An arginine on one strand of the target, a DUF2188 domain-containing protein from Sphingomonadaceae, offered a binder both a positive charge and an accessible backbone. The starting nanobody met it with CDR3, while CDR2 lay against neighbouring strands and loops. All structures and changes in binding described here were computed, and none was checked by experiment.

Target: MDKFTLHKDAKTEKWRLEKEGSDRAVKLFDKKADATKGGALADAIGKGGGSVRIRKVDNTIQEERTIRPAKDPRKSKG

Starting nanobody: EVQLVESGGGLVQPGGSLRLSCAASGRTSSILLMGWFRQAPGKGRELVASIMIGSGSPYYPDSVEGRFTISRDNAKRMVYLQMNSLRAEDTAVYYCAAEGFSHTGPFADYWGQGTQVTVSS

Computed backbone of the complex, before any changes:
């Protein structure tokens, strides 16, 4: 299962979603709530799903949220 | 399995500087967060700096803001703590720590052995 983290980037003051083993952001959010509300994390990490460690401003873990892979009754080839 | 090895501790006079280093080895690609904690005699461990390994974004508590700087070198798997304007209250054992993805708590899975920093005239 893919693993991600959401933390506040001190340089940009935006909330940065990144994947384990990557130094590239998956997505930046202006506010923490923009990332944590609704399906925003699911949309950002894509159909494979994953586990997201949502962090406090001090980078300690607030919660871990498991996002299940998306189900598609049609073939997903695009 | 991550191993952390600290270096750079020692005796300094008040107002002096030290640079601590932490070398990470093993399955280092699983590390998302590294940091430094300190523990003075008779006290609990306290966070003095952390850094997100991917973005390089640091965090400092108010007690060290402006005096300590954490940095990382991902190619060498090193994390550094530059400590300036040291005072007697900074005397402690300093521990390097890393969070692994098997970690389920608010703190690190992996700890170094600790390095003594003593600030005394």

That arginine was R53. Numbering runs sequentially along each chain, with no antibody scheme, and every substitution was in the nanobody.

## Design 1: S55L and S57I

Together, S55L and S57I were predicted to be harmful. In the starting CDR2, S55 hydrogen-bonded to target H7 and lay against R16, while S57 bonded to the backbone of target K8 and A10. Leucine and isoleucine have no hydroxyl for such bonds, and the model found no reliable pose. Neither substitution could be blamed individually.

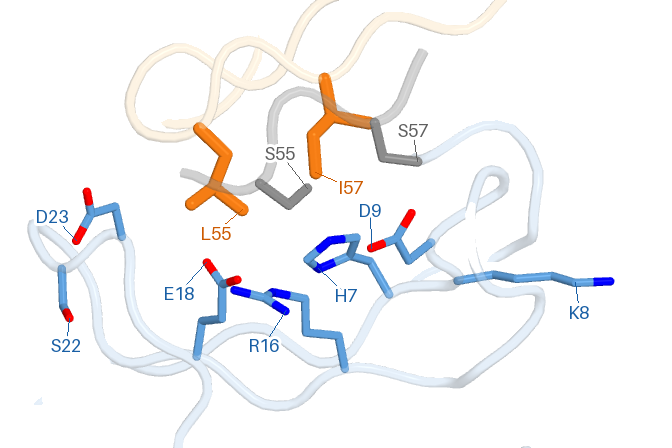
S55L and S57I near target H7, K8 and R16, with old side chains in gray, new ones in orange and target residues in blue. These views use one predicted model apiece and draw its polar contacts as dashes; the description keeps to bonds found in a majority of the models.

## Design 2: S57T

S57T was also expected to hurt, leaving the placement of the nanobody uncertain. Threonine keeps a hydroxyl, so its extra methyl may have crowded the approach to the backbone of target K8 and A10.

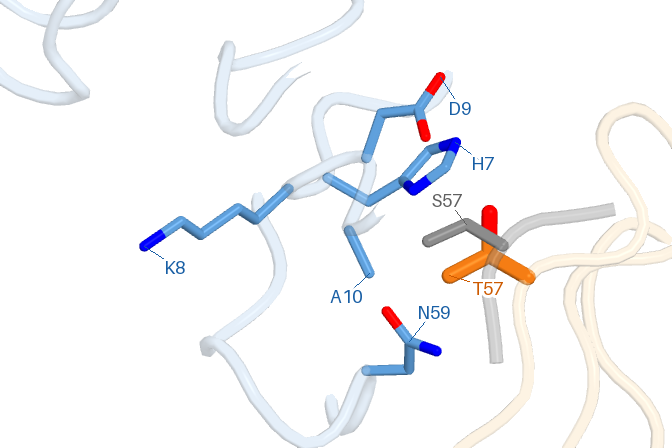
S57T beside target K8, D9 and A10.

## Design 3: F101Y

F101Y in CDR3 was predicted to be harmless, but no better. Tyrosine kept phenylalanine's packing against target E20 and its backbone bond to R53, adding contact with K3 and a hydrogen bond to E20. The substitution was not retained.

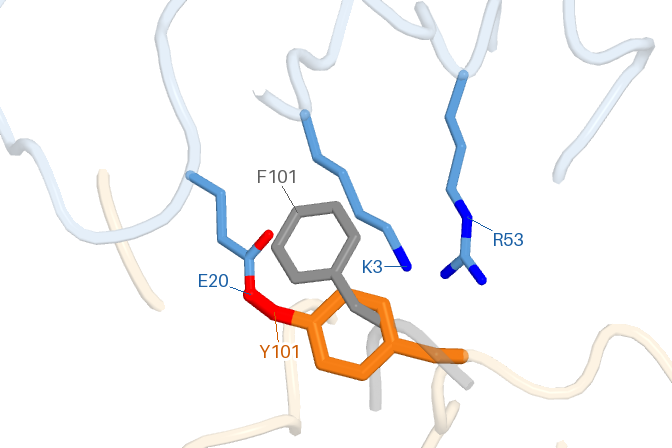
F101Y with target K3, E20 and R53.

## Design 4: S50A

With S50A, the nanobody was less likely to bind, by the model. S50 in CDR2 had only grazed target D58 and N59, yet alanine gave no dependable pose. Such faint contacts did not readily explain the loss.

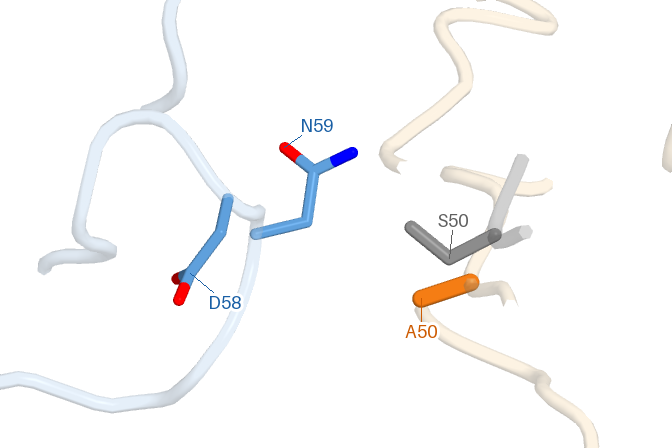
S50A near target D58 and N59.

## Design 5: S30N

S30N was expected to make little difference and was set aside. Neither serine nor asparagine at this CDR1 position touched the target consistently.

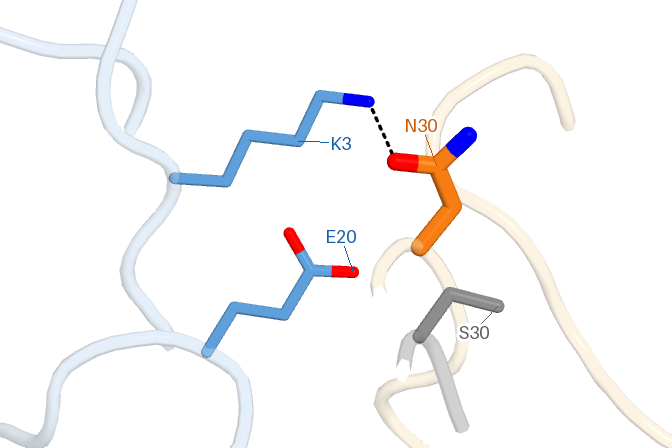
S30N with target K3 and E20.

## Design 6: L32P

L32P was predicted to be helpful, and this design became the current lead. Proline rested against target E20 just as leucine had, so contacts did not account for the gain. Its ring restricts the backbone and may have steadied CDR1.

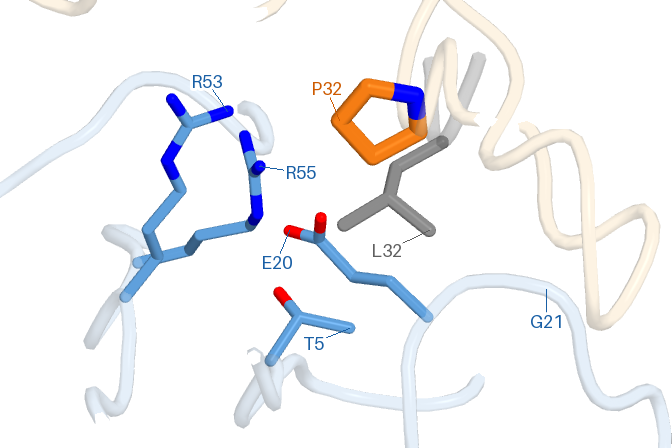
L32P near target E20, G21 and R53.

## Design 7: E99Y

The model made binding less likely with E99Y. E99 in CDR3 had formed salt bridges with target R53 and R55 and packed against I61, whereas tyrosine made no lasting contact. The neighbouring G100 also lost its backbone bond to R53. The arginines probably needed a negatively charged partner.

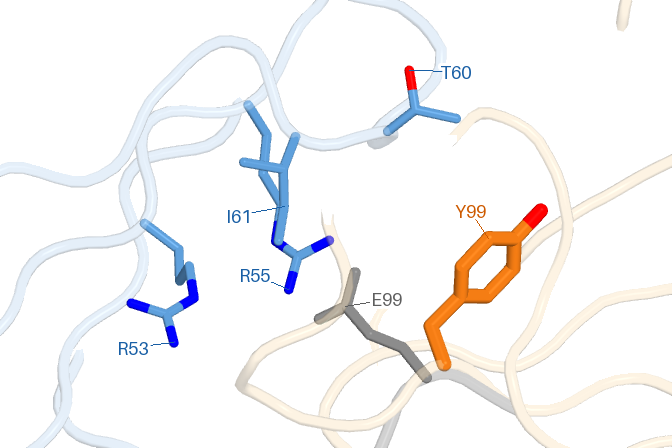
E99Y facing target R53, R55 and I61.

## Design 8: L33Q and P58F

The pairing of L33Q and P58F was expected to hurt. Glutamine in CDR1 traded leucine's packing on target N59 for a bond to its backbone. Phenylalanine in CDR2 packed against target A10 and K11, where proline had hardly made contact. Meanwhile, CDR3 lost packing on target I61 and K3, though which substitution was responsible remained unclear.

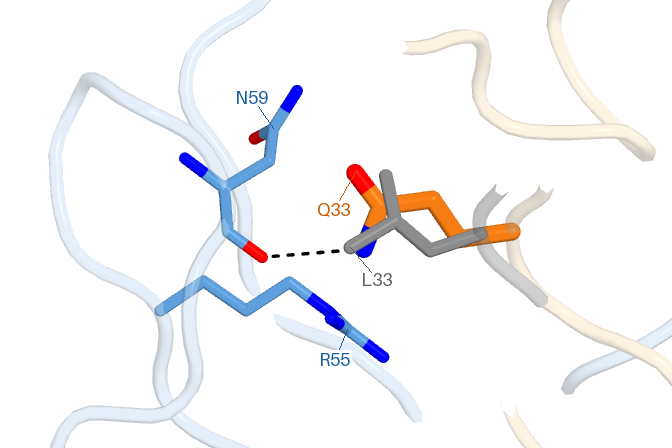
L33Q beside target R55 and N59.

## Design 9: S50G

S50G was predicted to be harmful. In the current lead, S50 hydrogen-bonded to the backbone of target D58, while glycine made no stable contact. Despite new packing elsewhere, the E99 salt bridge to target R55 and the G100 bond to R53 disappeared. Since alanine had also fared poorly, the serine hydroxyl may have helped seat the nanobody.

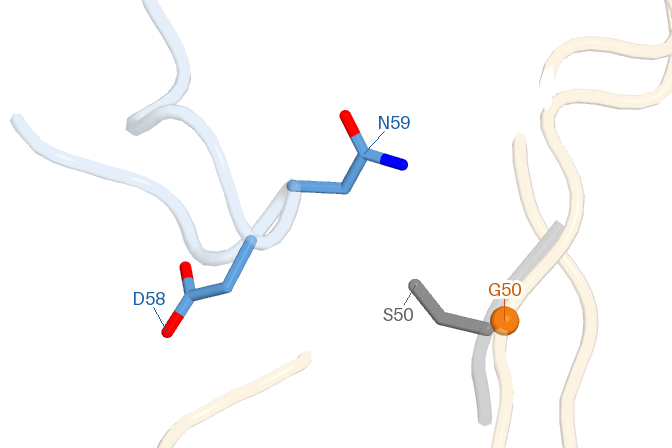
S50G near target D58 and N59.

## Design 10: G100V

G100V made binding more likely, by the model, and joined L32P in the current lead. Valine kept glycine's backbone bond to target R53 without adding side-chain contacts. S57 gained packing on target D9, but F101 lost its own bond to R53. This mixed exchange left the gain unexplained, although valine's preference for an extended backbone may have suited the target strand.

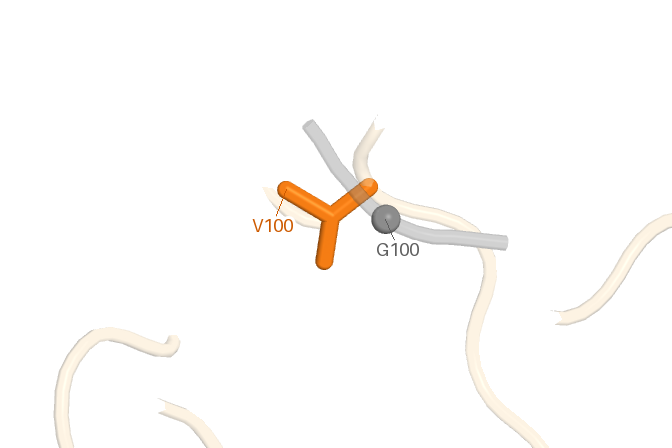
G100V, with no target residue close enough to be drawn.

## Design 11: Y59G

Y59G was expected to hurt. The CDR2 tyrosine had covered target V57 and D58, which glycine merely brushed. Nanobody L47 and S50 picked up contacts with that loop, but E99 lost its salt bridge to target R53. The ring probably provided support that those replacements could not.

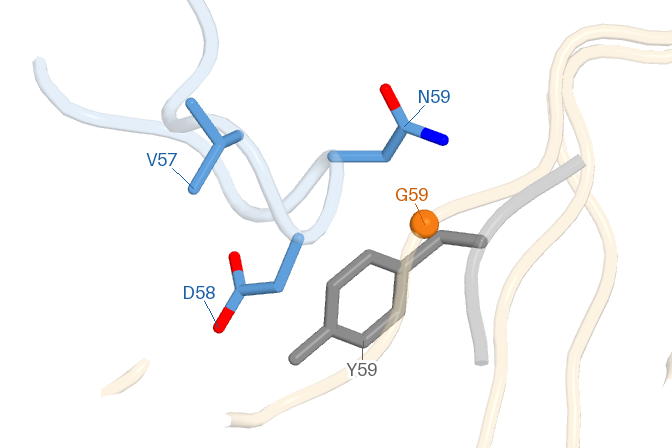
Y59G against target V57, D58 and N59.

## Design 12: H103G

H103G in CDR3 was predicted to be helpful and was carried into the current lead. Histidine had only skimmed target I61, whereas glycine made a backbone hydrogen bond to R53. F101 regained its bond to R53 and packed against target T5 and E20, although P32 lost contact with E20. Glycine's flexibility plausibly let the loop settle closer to the strand.

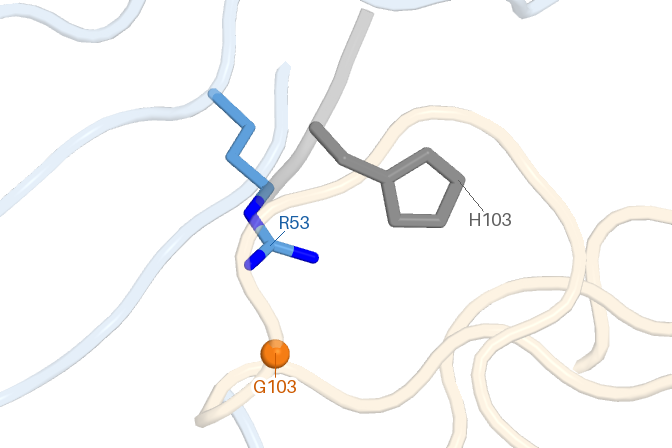
H103G near target R53, with the old binder overlaid on the new pose.

## Design 13: F101Y

On this background, F101Y was predicted to be very harmful. F101 now nestled among target K3, F4, T5, E20 and R53. Tyrosine kept the backbone bond to R53 but packed only against K3 and E20. A substitution tolerated earlier apparently fitted poorly in this version of the loop.

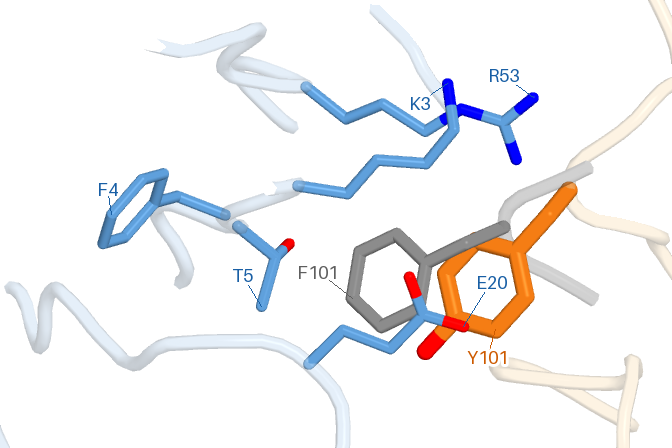
F101Y among target K3, F4, T5, E20 and R53.

## Design 14: F101T

With F101T, binding was far less likely, by the model. Threonine preserved the backbone bond to target R53 and hydrogen-bonded to E20, but of the ring's packing partners only K3 remained. As in the previous design, losing broad coverage of this patch was the likely cost.

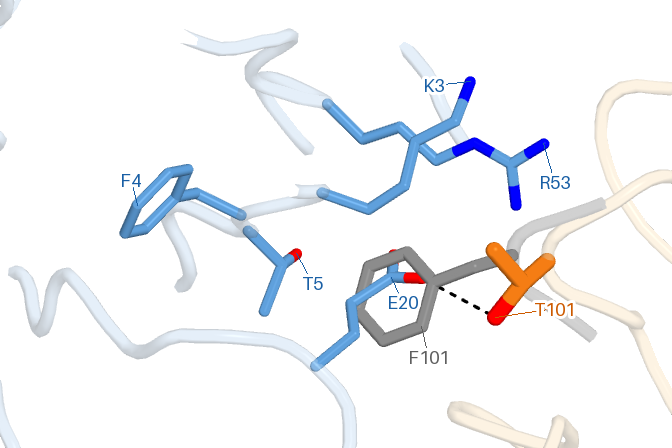
F101T among target K3, F4, T5, E20 and R53.

## Design 15: F101Y and A108P

F101Y combined with A108P was expected to help, and both entered the current lead. This time tyrosine matched phenylalanine's packing on target K3, F4, T5, E20 and R53 and kept the backbone bond. Neither alanine nor proline at 108 made steady target contact. Because only A108P separated this from design 13, proline probably shaped CDR3 so that tyrosine could fit. A108P was not tried alone, so any advantage of tyrosine itself remained unknown.

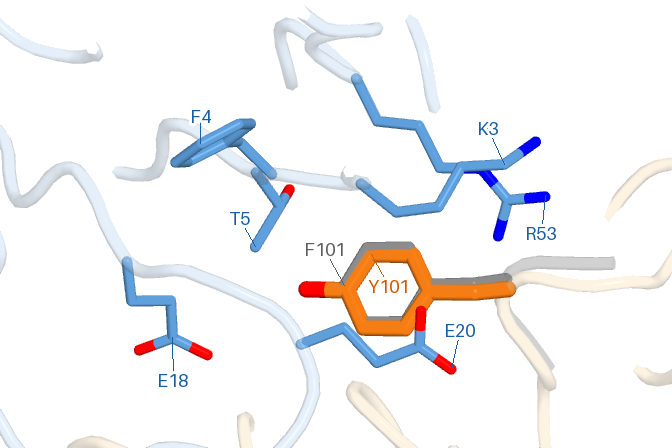
F101Y with target K3, F4, T5, E18, E20 and R53.

## Design 16: Y59F and E99S

Y59F with E99S was expected to hurt badly. Phenylalanine packed on target D58 as tyrosine had, but serine lost the salt bridges to R53 and R55, and Y101 stopped packing against R53. The missing charge was the likelier cause, in line with E99Y, though these substitutions were not tested separately.

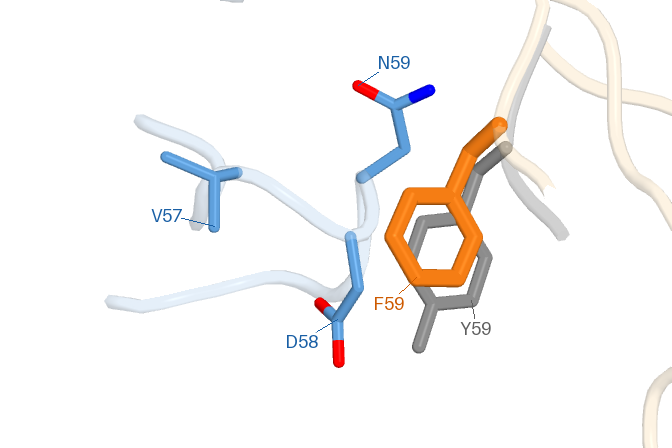
Y59F beside target V57, D58 and N59.

## Design 17: S57N

S57N was predicted to be harmful. Asparagine retained serine's bonds to the backbone of target K8 and A10 and its packing on D9, and added hydrogen bonds to N59. Nearby, S55 exchanged packing on target R16 for D9. The contacts offered no clear explanation, but every replacement tried at 57 was larger than serine, suggesting limited room.

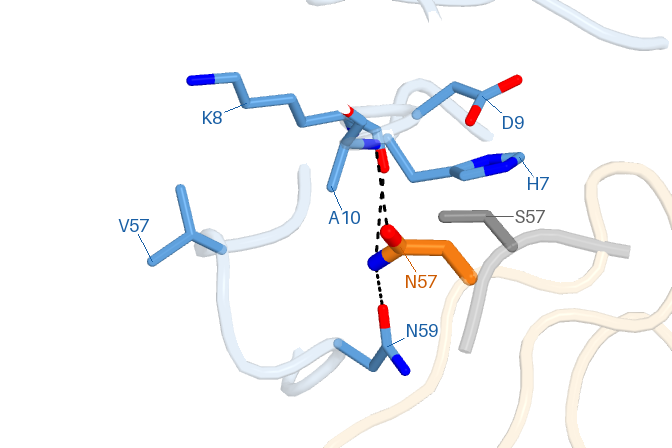
S57N near target K8, D9, A10 and N59.

## What the predictions favored

Design 15 was the best overall, carrying L32P, G100V, F101Y, H103G and A108P. By the model, it was far more likely to bind than the start, with a confidently predicted interface.

Final nanobody: EVQLVESGGGLVQPGGSLRLSCAASGRTSSIPLMGWFRQAPGKGRELVASIMIGSGSPYYPDSVEGRFTISRDNAKRMVYLQMNSLRAEDTAVYYCAAEVYSGTGPFPDYWGQGTQVTVSS

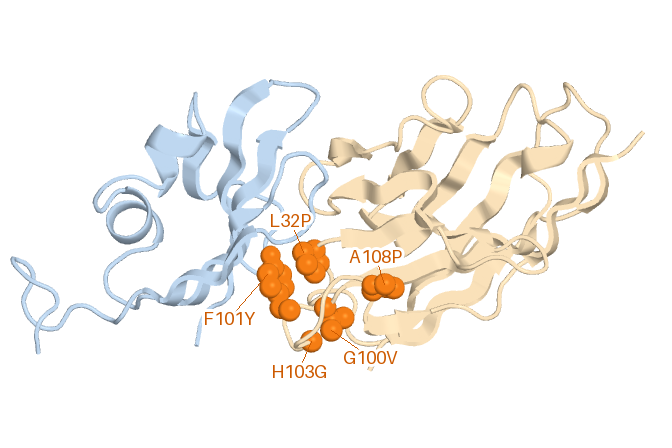
The final complex, with the target in pale blue, the nanobody in pale orange and side chains that differ from the start as orange spheres.

The predictions favored a binder built around target R53, with an acidic side chain at nanobody position 99 pairing with R53 and R55, and backbone bonds to R53 from positions 100, 101 and 103. Position 101 called for an aromatic ring spread across target K3, F4, T5 and E20. Valine at 100, glycine at 103 and prolines at 32 and 108 seemed to contribute through loop shape.

In CDR2, the predictions favored keeping small hydroxyl side chains at 50, 55 and 57, although 55 was never changed alone, and a ring at 59 against target D58. They disfavored removing the charge at 99, enlarging 57, stripping the side chain from 50 or 59, and trading broad packing at 101 for an extra hydrogen bond.